# Fitting a nanobody to a charged, helical face of acyl carrier protein

The site on this acyl carrier protein, from a Micrarchaeota archaeon, posed a problem of mixed chemistry. Its helices and an adjoining loop placed acidic and basic side chains among small hydrophobic patches, so a binder had to cover the nonpolar surface without burying charges that had no partner.

Target sequence: MDKKEVEKKVKGVVADVFDVSVKKLTPETDFVDDLHAKSMEIVELLAALEMEFGFRIPQRGVRDNRTVGQAVEYMYKRAKKLKK

Starting nanobody sequence: EVQLVESGGGLVQPGGSLRLSCAASGFTVDEYSMAWFRQAPGKEREGVSGISTVIGSTYYADSVKGRFTISSDNAKNTVYLQMNSLRPEDTAVYYCARGRAYRLLGPFGIRAKYWGKGTLVTVSS

Co-folded model of the target and the binder:
Amino acid sequence: MDKKEVEKKVKGVVADVFDVSVKKLTPETDFVDDLHAKSMEIVELLAALEMEFGFRIPQRGVRDNRTVGQAVEYMYKRAKKLKK
Amino acid sequence: EVQLVESGGGLVQPGGSLRLSCAASGFTVDEYSMAWFRQAPGKEREGVSGISTVIGSTYYADSVKGRFTISSDNAKNTVYLQMNSLRPEDTAVYYCARGRAYRLLGPFGIRAKYWGKGTLVTVSS
Repeated sequence: MDKKEVEKKVKGVVADVFDVSVKKLTPETDFVDDLHAKSMEIVELLAALEMEFGFRIPQRGVRDNRTVGQAVEYMYKRAKKLKK
Repeated sequence: EVQLVESGGGLVQPGGSLRLSCAASGFTVDEYSMAWFRQAPGKEREGVSGISTVIGSTYYADSVKGRFTISSDNAKNTVYLQMNSLRPEDTAVYYCARGRAYRLLGPFGIRAKYWGKGTLVTVSS
């Protein structure tokens, strides 16, 4: 899975969970400051990412990645590391 | 401003088919996920199918897999649910919603902000 495909999946999931147009998402979009994420939205985001990517995401993966761009990079590295 | 209008419901015999339409206005369906939910009398609203046009993925509840097909026509800004091999237990009001394509599990689907009015599907002899 290349990085463009990962970005497409992450942005699609974020758009779904936060009910925003995918076209308004940038690497700098902050989940808290820009998307107003609360605990429920974070739970939804994790569940949707795990469903779309097919692997579990530890809590630290959420806590340490505040922007869409950071989430894309984290998911790319994790997907690459878990590749069979 | 955002509106979702379902159509295509009706009375049909078991084994029959219907195609539901969800015409969207106030936004473009190719920038969001879309989902179908249903609610039978006396039951909780449940997810049926979802589509992420962004990712190109489709999702189905186990009870409808192989019988229902979700699709979109971005030029018409419309999402469809083709329902084949209908059963009496498919009787429900069917709702189109924006977002929550991944949420065929209870509480997330109920939280969708934009819903249509619903279209009634009755499957009966």

All structures and outcomes here were computed, and none was measured in a laboratory. Residues are numbered sequentially along each chain, not by an antibody scheme, and every mutation was in the nanobody.

## 1. Gly99 to Arg

Mutating Gly99 to Arg in CDR3 was predicted to be strongly deleterious relative to the starting design. Glycine had only grazed target Asp16, and the variant could not be placed reliably on the target. A nearby carboxylate might seem to invite arginine, but the loop may have lacked room for it.

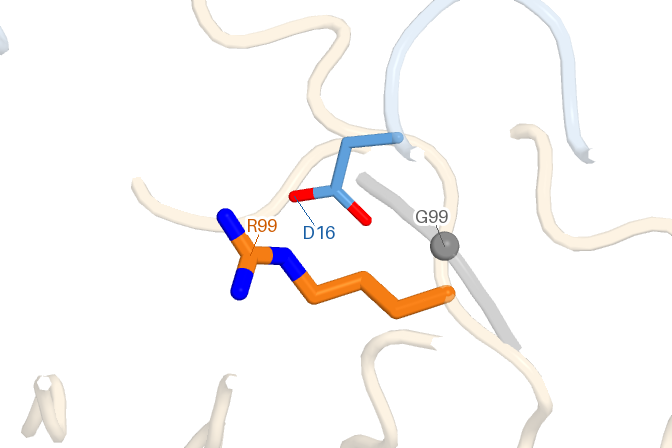
Gly99 to Arg beside target Asp16, with the old residue in gray, the new one in orange and the target's residues in blue. These views use one predicted model apiece and draw its polar contacts as dashes; the text goes by what most predictions agree on, which may be fewer bonds.

## 2. Tyr102 to Leu

The predicted effect of Tyr102 to Leu in CDR3 was large and positive, making this the best design so far. Tyrosine had lain against target Val13, Asp16, Ala48 and Met51 and hydrogen-bonded to Glu52. Leucine kept only Val13 and Asp16, but binder Arg103 now settled against target Ala47, Ala48 and Met51. The smaller side chain probably let the loop seat better, outweighing the lost hydrogen bond.

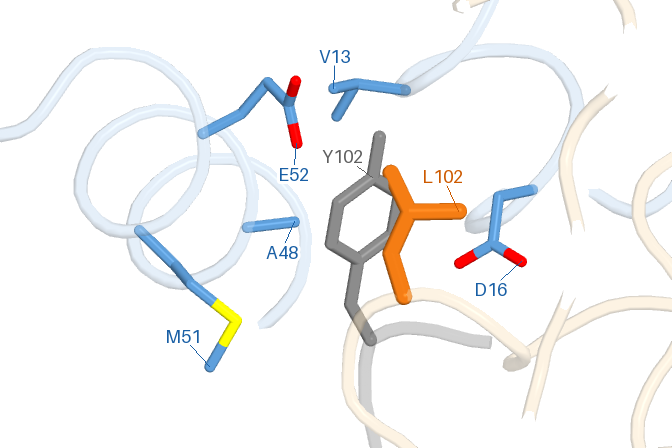
Tyr102 to Leu among target Val13, Asp16, Ala48, Met51 and Glu52.

## 3. Ile55 to Arg

On the Leu102 design, Ile55 to Arg in CDR2 was expected to reduce affinity sharply. Isoleucine had rested on target Lys9, Gly12 and Glu52, whereas the variant had no dependable binding geometry. Arginine's length, or repulsion from Lys9, may have outweighed any attraction to Glu52.

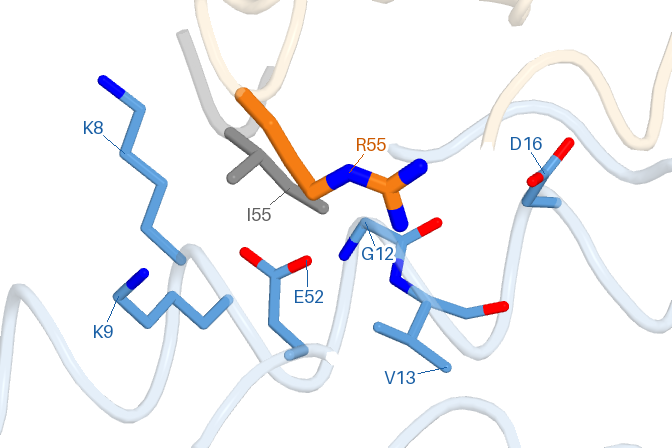
Ile55 to Arg near target Lys9, Gly12 and Glu52.

## 4. Arg100 to Ile and Phe108 to Ile

Together, Arg100 to Ile and Phe108 to Ile in CDR3 were predicted to impair binding severely. Arg100 had hydrogen-bonded to target Asp16 and the Val17 backbone and formed a salt bridge with Glu44, while Phe108 had covered target Met40, Val43 and Glu44. The new complex was too uncertain to interpret, and the loss could not be assigned to either mutation.

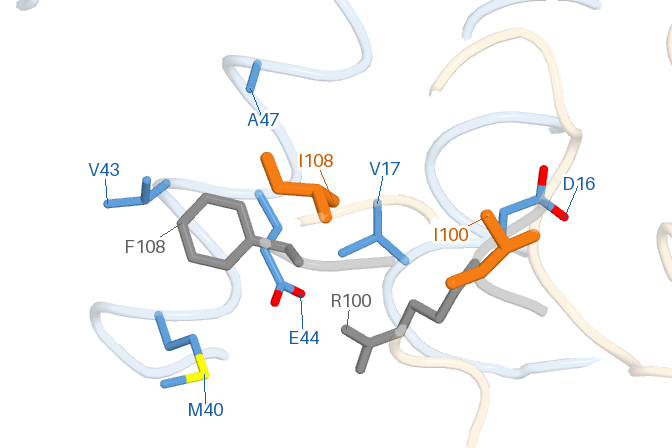
Arg100 to Ile and Phe108 to Ile, with target Asp16, Val17, Met40, Val43 and Glu44.

## 5. Gly99 to Lys

Gly99 to Lys was predicted to destabilize the complex greatly. Glycine's glancing contact with target Asp16 gave way to an unresolved arrangement. Lysine is slimmer than arginine, so the difficulty seemed to extend beyond the bulky guanidinium group.

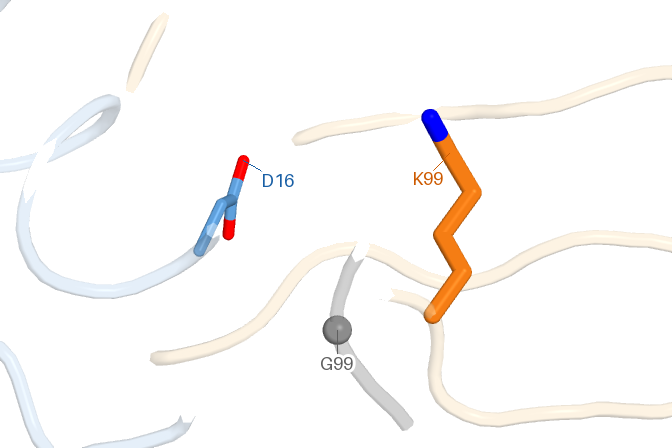
Gly99 to Lys next to target Asp16.

## 6. Gly99 to Leu

For Gly99 to Leu, the predicted effect was strongly negative. Where glycine had sat lightly by target Asp16, leucine left the nanobody without a credible placement. Since leucine is uncharged, crowding or the loss of a backbone conformation suited to glycine was a likelier common explanation than charge.

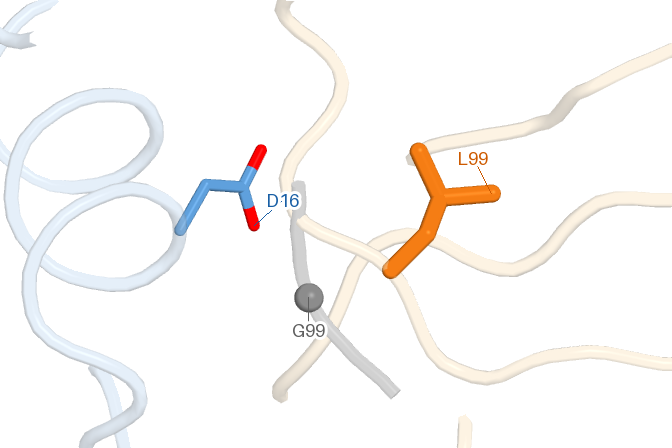
Gly99 to Leu alongside target Asp16.

## 7. Tyr32 to Trp and Gly99 to Leu

Combining Tyr32 to Trp with Gly99 to Leu was predicted to be highly deleterious. In CDR1, Tyr32 had lined the target loop at Asp19, Val20 and Ser21 and hydrogen-bonded to the Ser21 backbone. No trustworthy complex emerged, but Leu99 alone had done the same, so little could be learned about tryptophan.

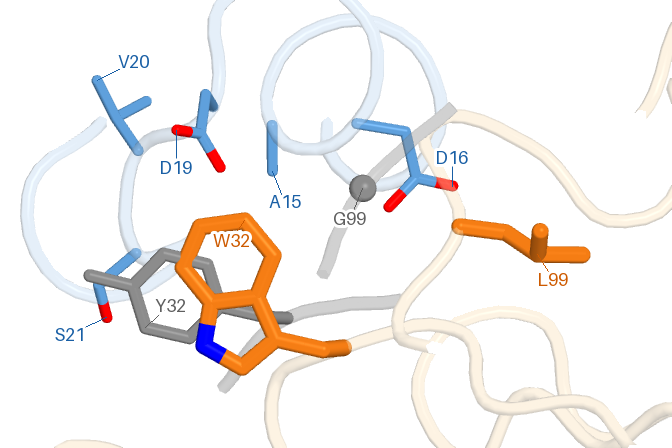
Tyr32 to Trp and Gly99 to Leu, with target Asp16, Asp19, Val20 and Ser21.

## 8. Ile55 to Val and Leu102 to Asp

Ile55 to Val with Leu102 to Asp was expected to reduce affinity greatly. Ile55 had touched target Lys9, Gly12 and Glu52, and Leu102 had touched target Val13 and Asp16; their replacements could not be positioned with confidence. A carboxylate beside hydrophobic Val13 and acidic Asp16 was a plausible cause, although the shortening at position 55 may also have mattered.

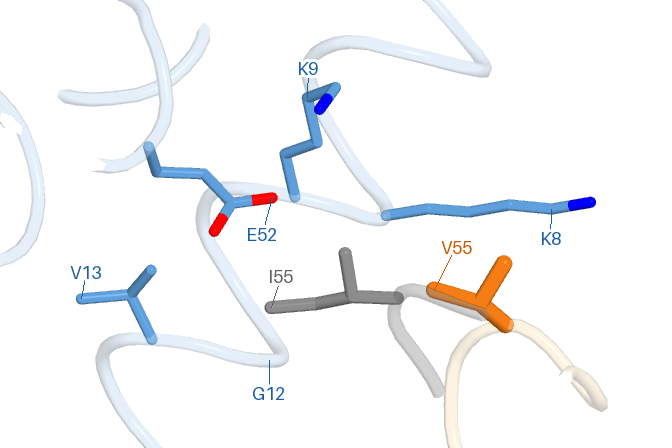
Ile55 to Val near target Lys9, Gly12 and Glu52.

## 9. Ile55 to Leu

Changing Ile55 to Leu was predicted to impair binding. Leucine met the same target residues, Lys9, Gly12 and Glu52, yet binder Arg103 lost its packing against target Ala47 and Ala48. The local contacts did not explain the result, though altered branching may have shifted how the nanobody sat.

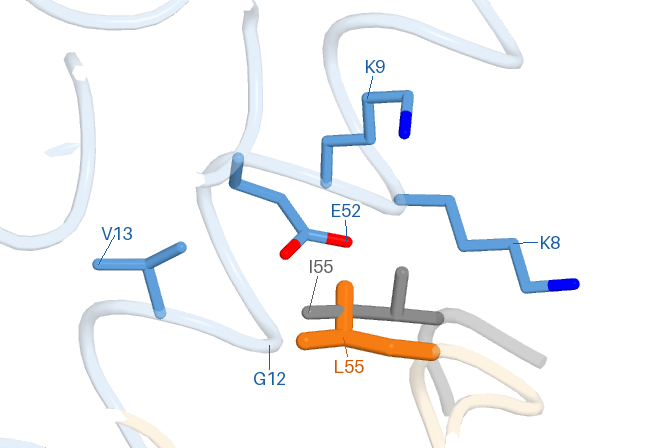
Ile55 to Leu beside target Lys9, Gly12 and Glu52.

## 10. Gly99 to Leu and Ala101 to Met

Pairing Gly99 to Leu with Ala101 to Met had a large negative predicted effect. The Ala101 backbone had hydrogen-bonded to target Asp16, which Gly99 also brushed, and the variant found no well-defined position. Leu99 could account for this by itself, leaving methionine's effect unknown.

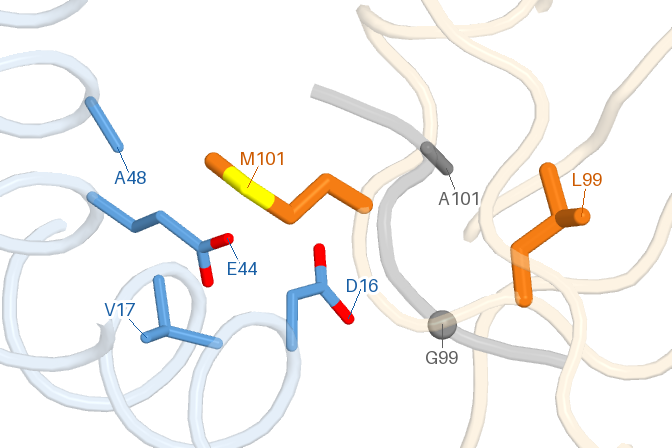
Gly99 to Leu and Ala101 to Met, with target Asp16, Val17, Glu44 and Ala48.

## 11. Arg100 to Lys and Leu102 to Tyr

Arg100 to Lys plus Leu102 to Tyr was predicted to destabilize the complex substantially. Lys100 kept the salt bridge to target Glu44 and hydrogen bonds to Asp16 and Val17, but lost the backbone-to-backbone bond with Asp16. Tyr102 recovered its original contacts, and binder Ser57 gained a hydrogen bond to target Glu52. However, binder Arg103 left target Ala47 and Ala48, and binder Tyr32 left target Asp19. Given variant 2, the return of tyrosine could have explained the loss without any penalty from lysine.

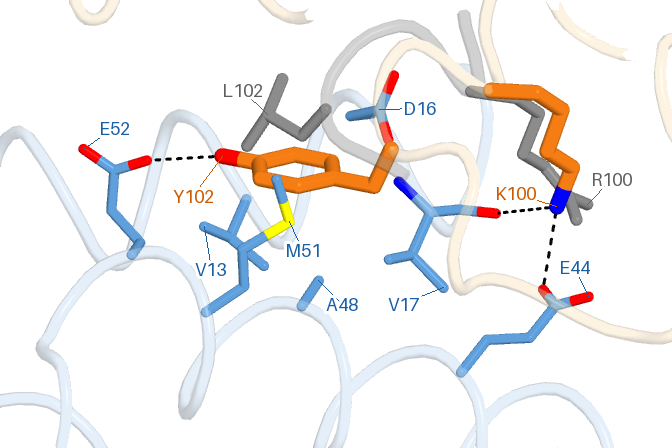
Arg100 to Lys and Leu102 to Tyr among target Val13, Asp16, Val17, Glu44 and Glu52.

## 12. Glu31 to Asp and Ala101 to Leu

A steep drop in affinity was expected from Glu31 to Asp with Ala101 to Leu. In CDR1, Glu31 had hydrogen-bonded to target Ser21 and the Val22 backbone and formed a salt bridge with Lys23. The variant's contacts could not be read reliably. Aspartate may have been too short, or leucine may have disturbed the backbone bond from position 101 to target Asp16.

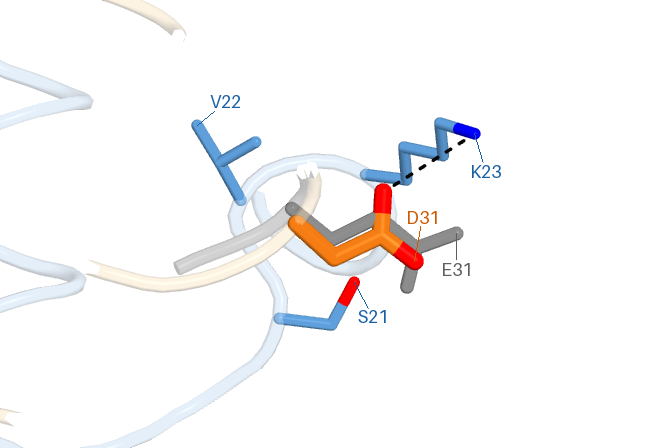
Glu31 to Asp by target Ser21, Val22 and Lys23.

## 13. Leu102 to Arg and Lys113 to Arg

The CDR3 mutations Leu102 to Arg and Lys113 to Arg were predicted to be severely deleterious. Leu102 had covered target Val13 and Asp16, while Lys113 had scarcely reached target Asp19, and the variant had no convincing docked structure. Suspicion fell on the long, charged side chain at the packed position 102, but neither mutation was tested alone.

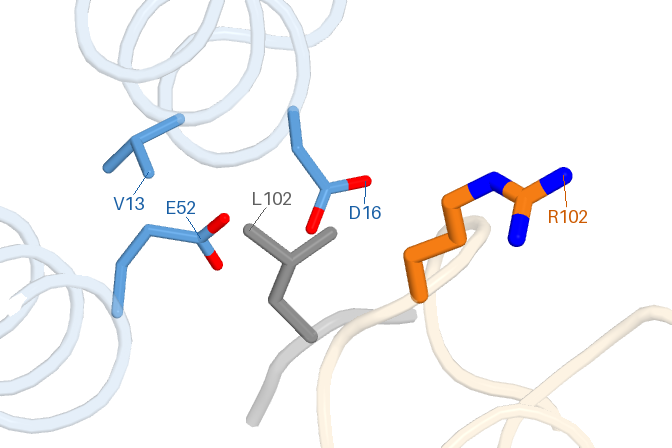
Leu102 to Arg near target Val13, Asp16 and Glu52.

## 14. Tyr59 to Asn and Leu102 to Tyr

The predicted effect of Tyr59 to Asn with Leu102 to Tyr was negative. In CDR2, Asn59 gave up tyrosine's hydrogen bond to target Glu52 and only skimmed Met51, while binder Tyr102 and Ser57 now bonded to Glu52. Binder Arg100 lost its backbone-to-backbone bond with target Asp16, and binder Arg103 withdrew from target Ala48 and Met51. The ring at 102 again appeared to gain contacts at its neighbor's expense.

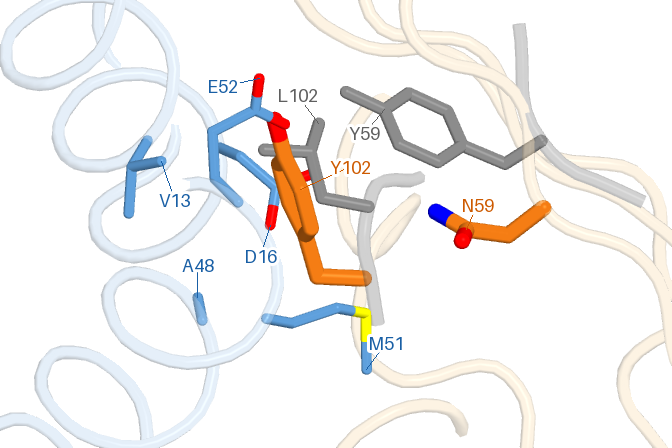
Tyr59 to Asn and Leu102 to Tyr, with target Val13, Asp16, Ala48, Met51 and Glu52.

## 15. Glu31 to Arg and Arg98 to Lys

Introducing Glu31 to Arg and Arg98 to Lys was predicted to impair binding greatly. Both original residues had formed salt bridges, Glu31 with target Lys23 and Arg98 with target Asp19, and the variant's placement was uncertain. Reversing the charge next to Lys23 was probably costly, though the shorter lysine at 98 may have contributed.

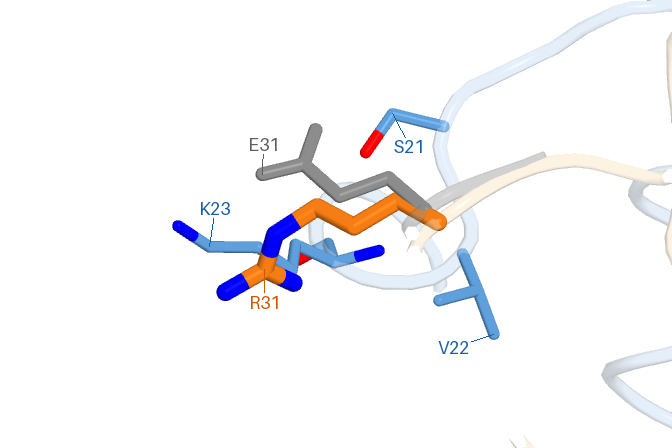
Glu31 to Arg, laid onto the earlier design's pose, beside target Ser21, Val22 and Lys23.

## 16. Val54 to Ile and Ser57 to Arg

Val54 to Ile and Ser57 to Arg in CDR2 were expected to enhance affinity, and both joined Leu102 in the best design so far. Ile54 contacted target Gly12 and Val22, as valine had. Ser57 had hardly reached target Glu52, whereas Arg57 lay against it and formed a salt bridge. That charge pair was the most visible gain, but isoleucine's extra bulk could also have helped.

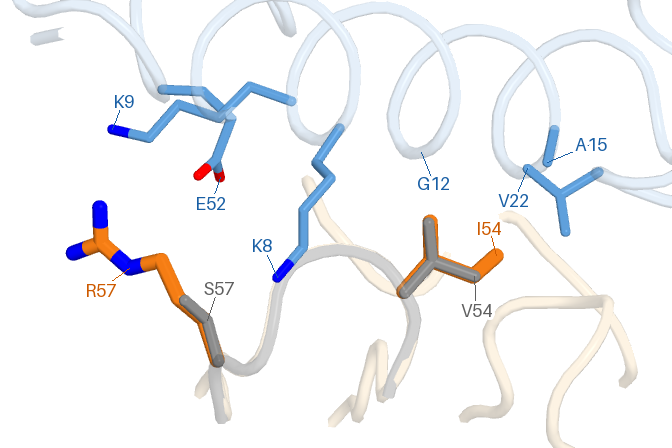
Val54 to Ile and Ser57 to Arg, with target Lys9, Gly12, Val22 and Glu52.

## 17. Gly99 to Leu and Leu102 to Tyr

On this updated design, Gly99 to Leu with Leu102 to Tyr was predicted to destabilize the complex severely. Gly99 had lain close to target Asp16, and Leu102 against target Val13, Asp16 and Glu52; no reliable interface remained. Each substitution had been disfavored separately, and the new CDR2 residues did not rescue the pair.

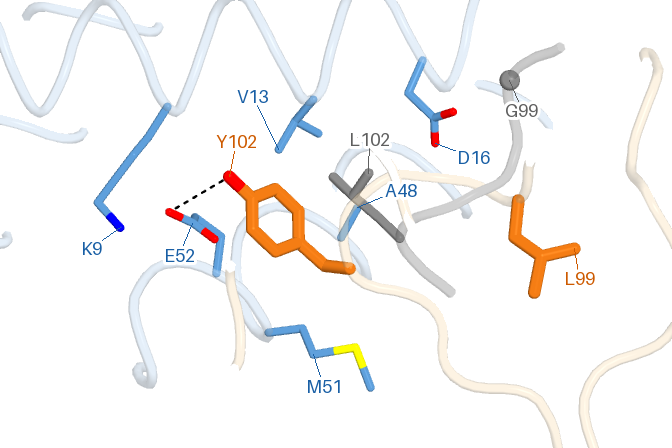
Gly99 to Leu and Leu102 to Tyr among target Val13, Asp16, Ala48, Met51 and Glu52.

## 18. Arg100 to Lys and Leu102 to Ile

Arg100 to Lys with Leu102 to Ile was predicted to improve binding, and both were kept. Ile102 stayed on target Val13 and Asp16 and exchanged Glu52 for Met51. Lys100 preserved the hydrogen bonds to target Asp16 and Val17 but lacked the salt bridge to Glu44, and binder Arg111 lost its own to target Glu41. Better hydrophobic packing may have outweighed these losses, although the mutations were not separated. The contrast with variant 11 suggested that tyrosine had been the main liability there.

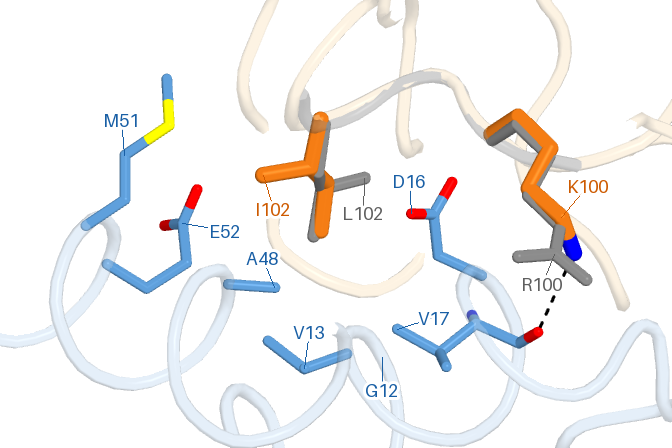
Arg100 to Lys and Leu102 to Ile, with target Val13, Asp16, Val17, Met51 and Glu52.

## The resulting design

Variant 18 was the best overall, carrying Val54 to Ile, Ser57 to Arg, Arg100 to Lys and Tyr102 to Ile. Its interface was modelled with confidence, and it was predicted to bind far better than the starting nanobody.

Final sequence: EVQLVESGGGLVQPGGSLRLSCAASGFTVDEYSMAWFRQAPGKEREGVSGISTIIGRTYYADSVKGRFTISSDNAKNTVYLQMNSLRPEDTAVYYCARGKAIRLLGPFGIRAKYWGKGTLVTVSS

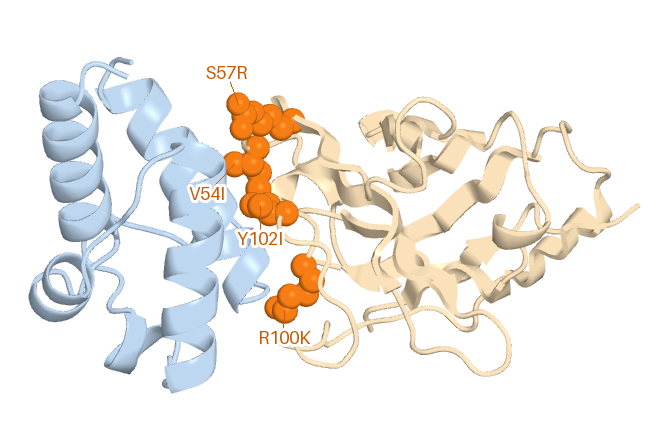
The whole final complex, with the target in pale blue, the binder in pale orange and the side chains that differ from the start as orange spheres.

## What the predictions favored

The favored interface centered on target Asp16, held by binder Ser33 and the backbone of binder residues 100 and 101. Either arginine or lysine served at 100, and its salt bridge to target Glu44 appeared dispensable. At binder position 102, the predictions preferred a medium aliphatic side chain, leucine or isoleucine, which covered target Val13 and seemed to leave room for binder Arg103 against target Ala47 and Ala48.

In CDR2, they favored keeping Ile55 over target Lys9 and Gly12 and adding Ile54 together with Arg57. That arginine paired with target Glu52, though it also sat near the like charge of target Lys9. Along the target loop, the best design retained an acid at binder position 31 facing Lys23, an aromatic ring at 32 across Asp19 to Ser21, and arginine at 98 facing Asp19. None of these was mutated alone, so their individual importance remained an inference.

The predictions argued most firmly against replacing binder Gly99 with a large side chain, putting arginine at 55 or restoring tyrosine at 102, and even leucine at 55 was disfavored. Charged residues at 102 and a charge reversal at 31 also looked worth avoiding, on the weaker evidence of paired mutations.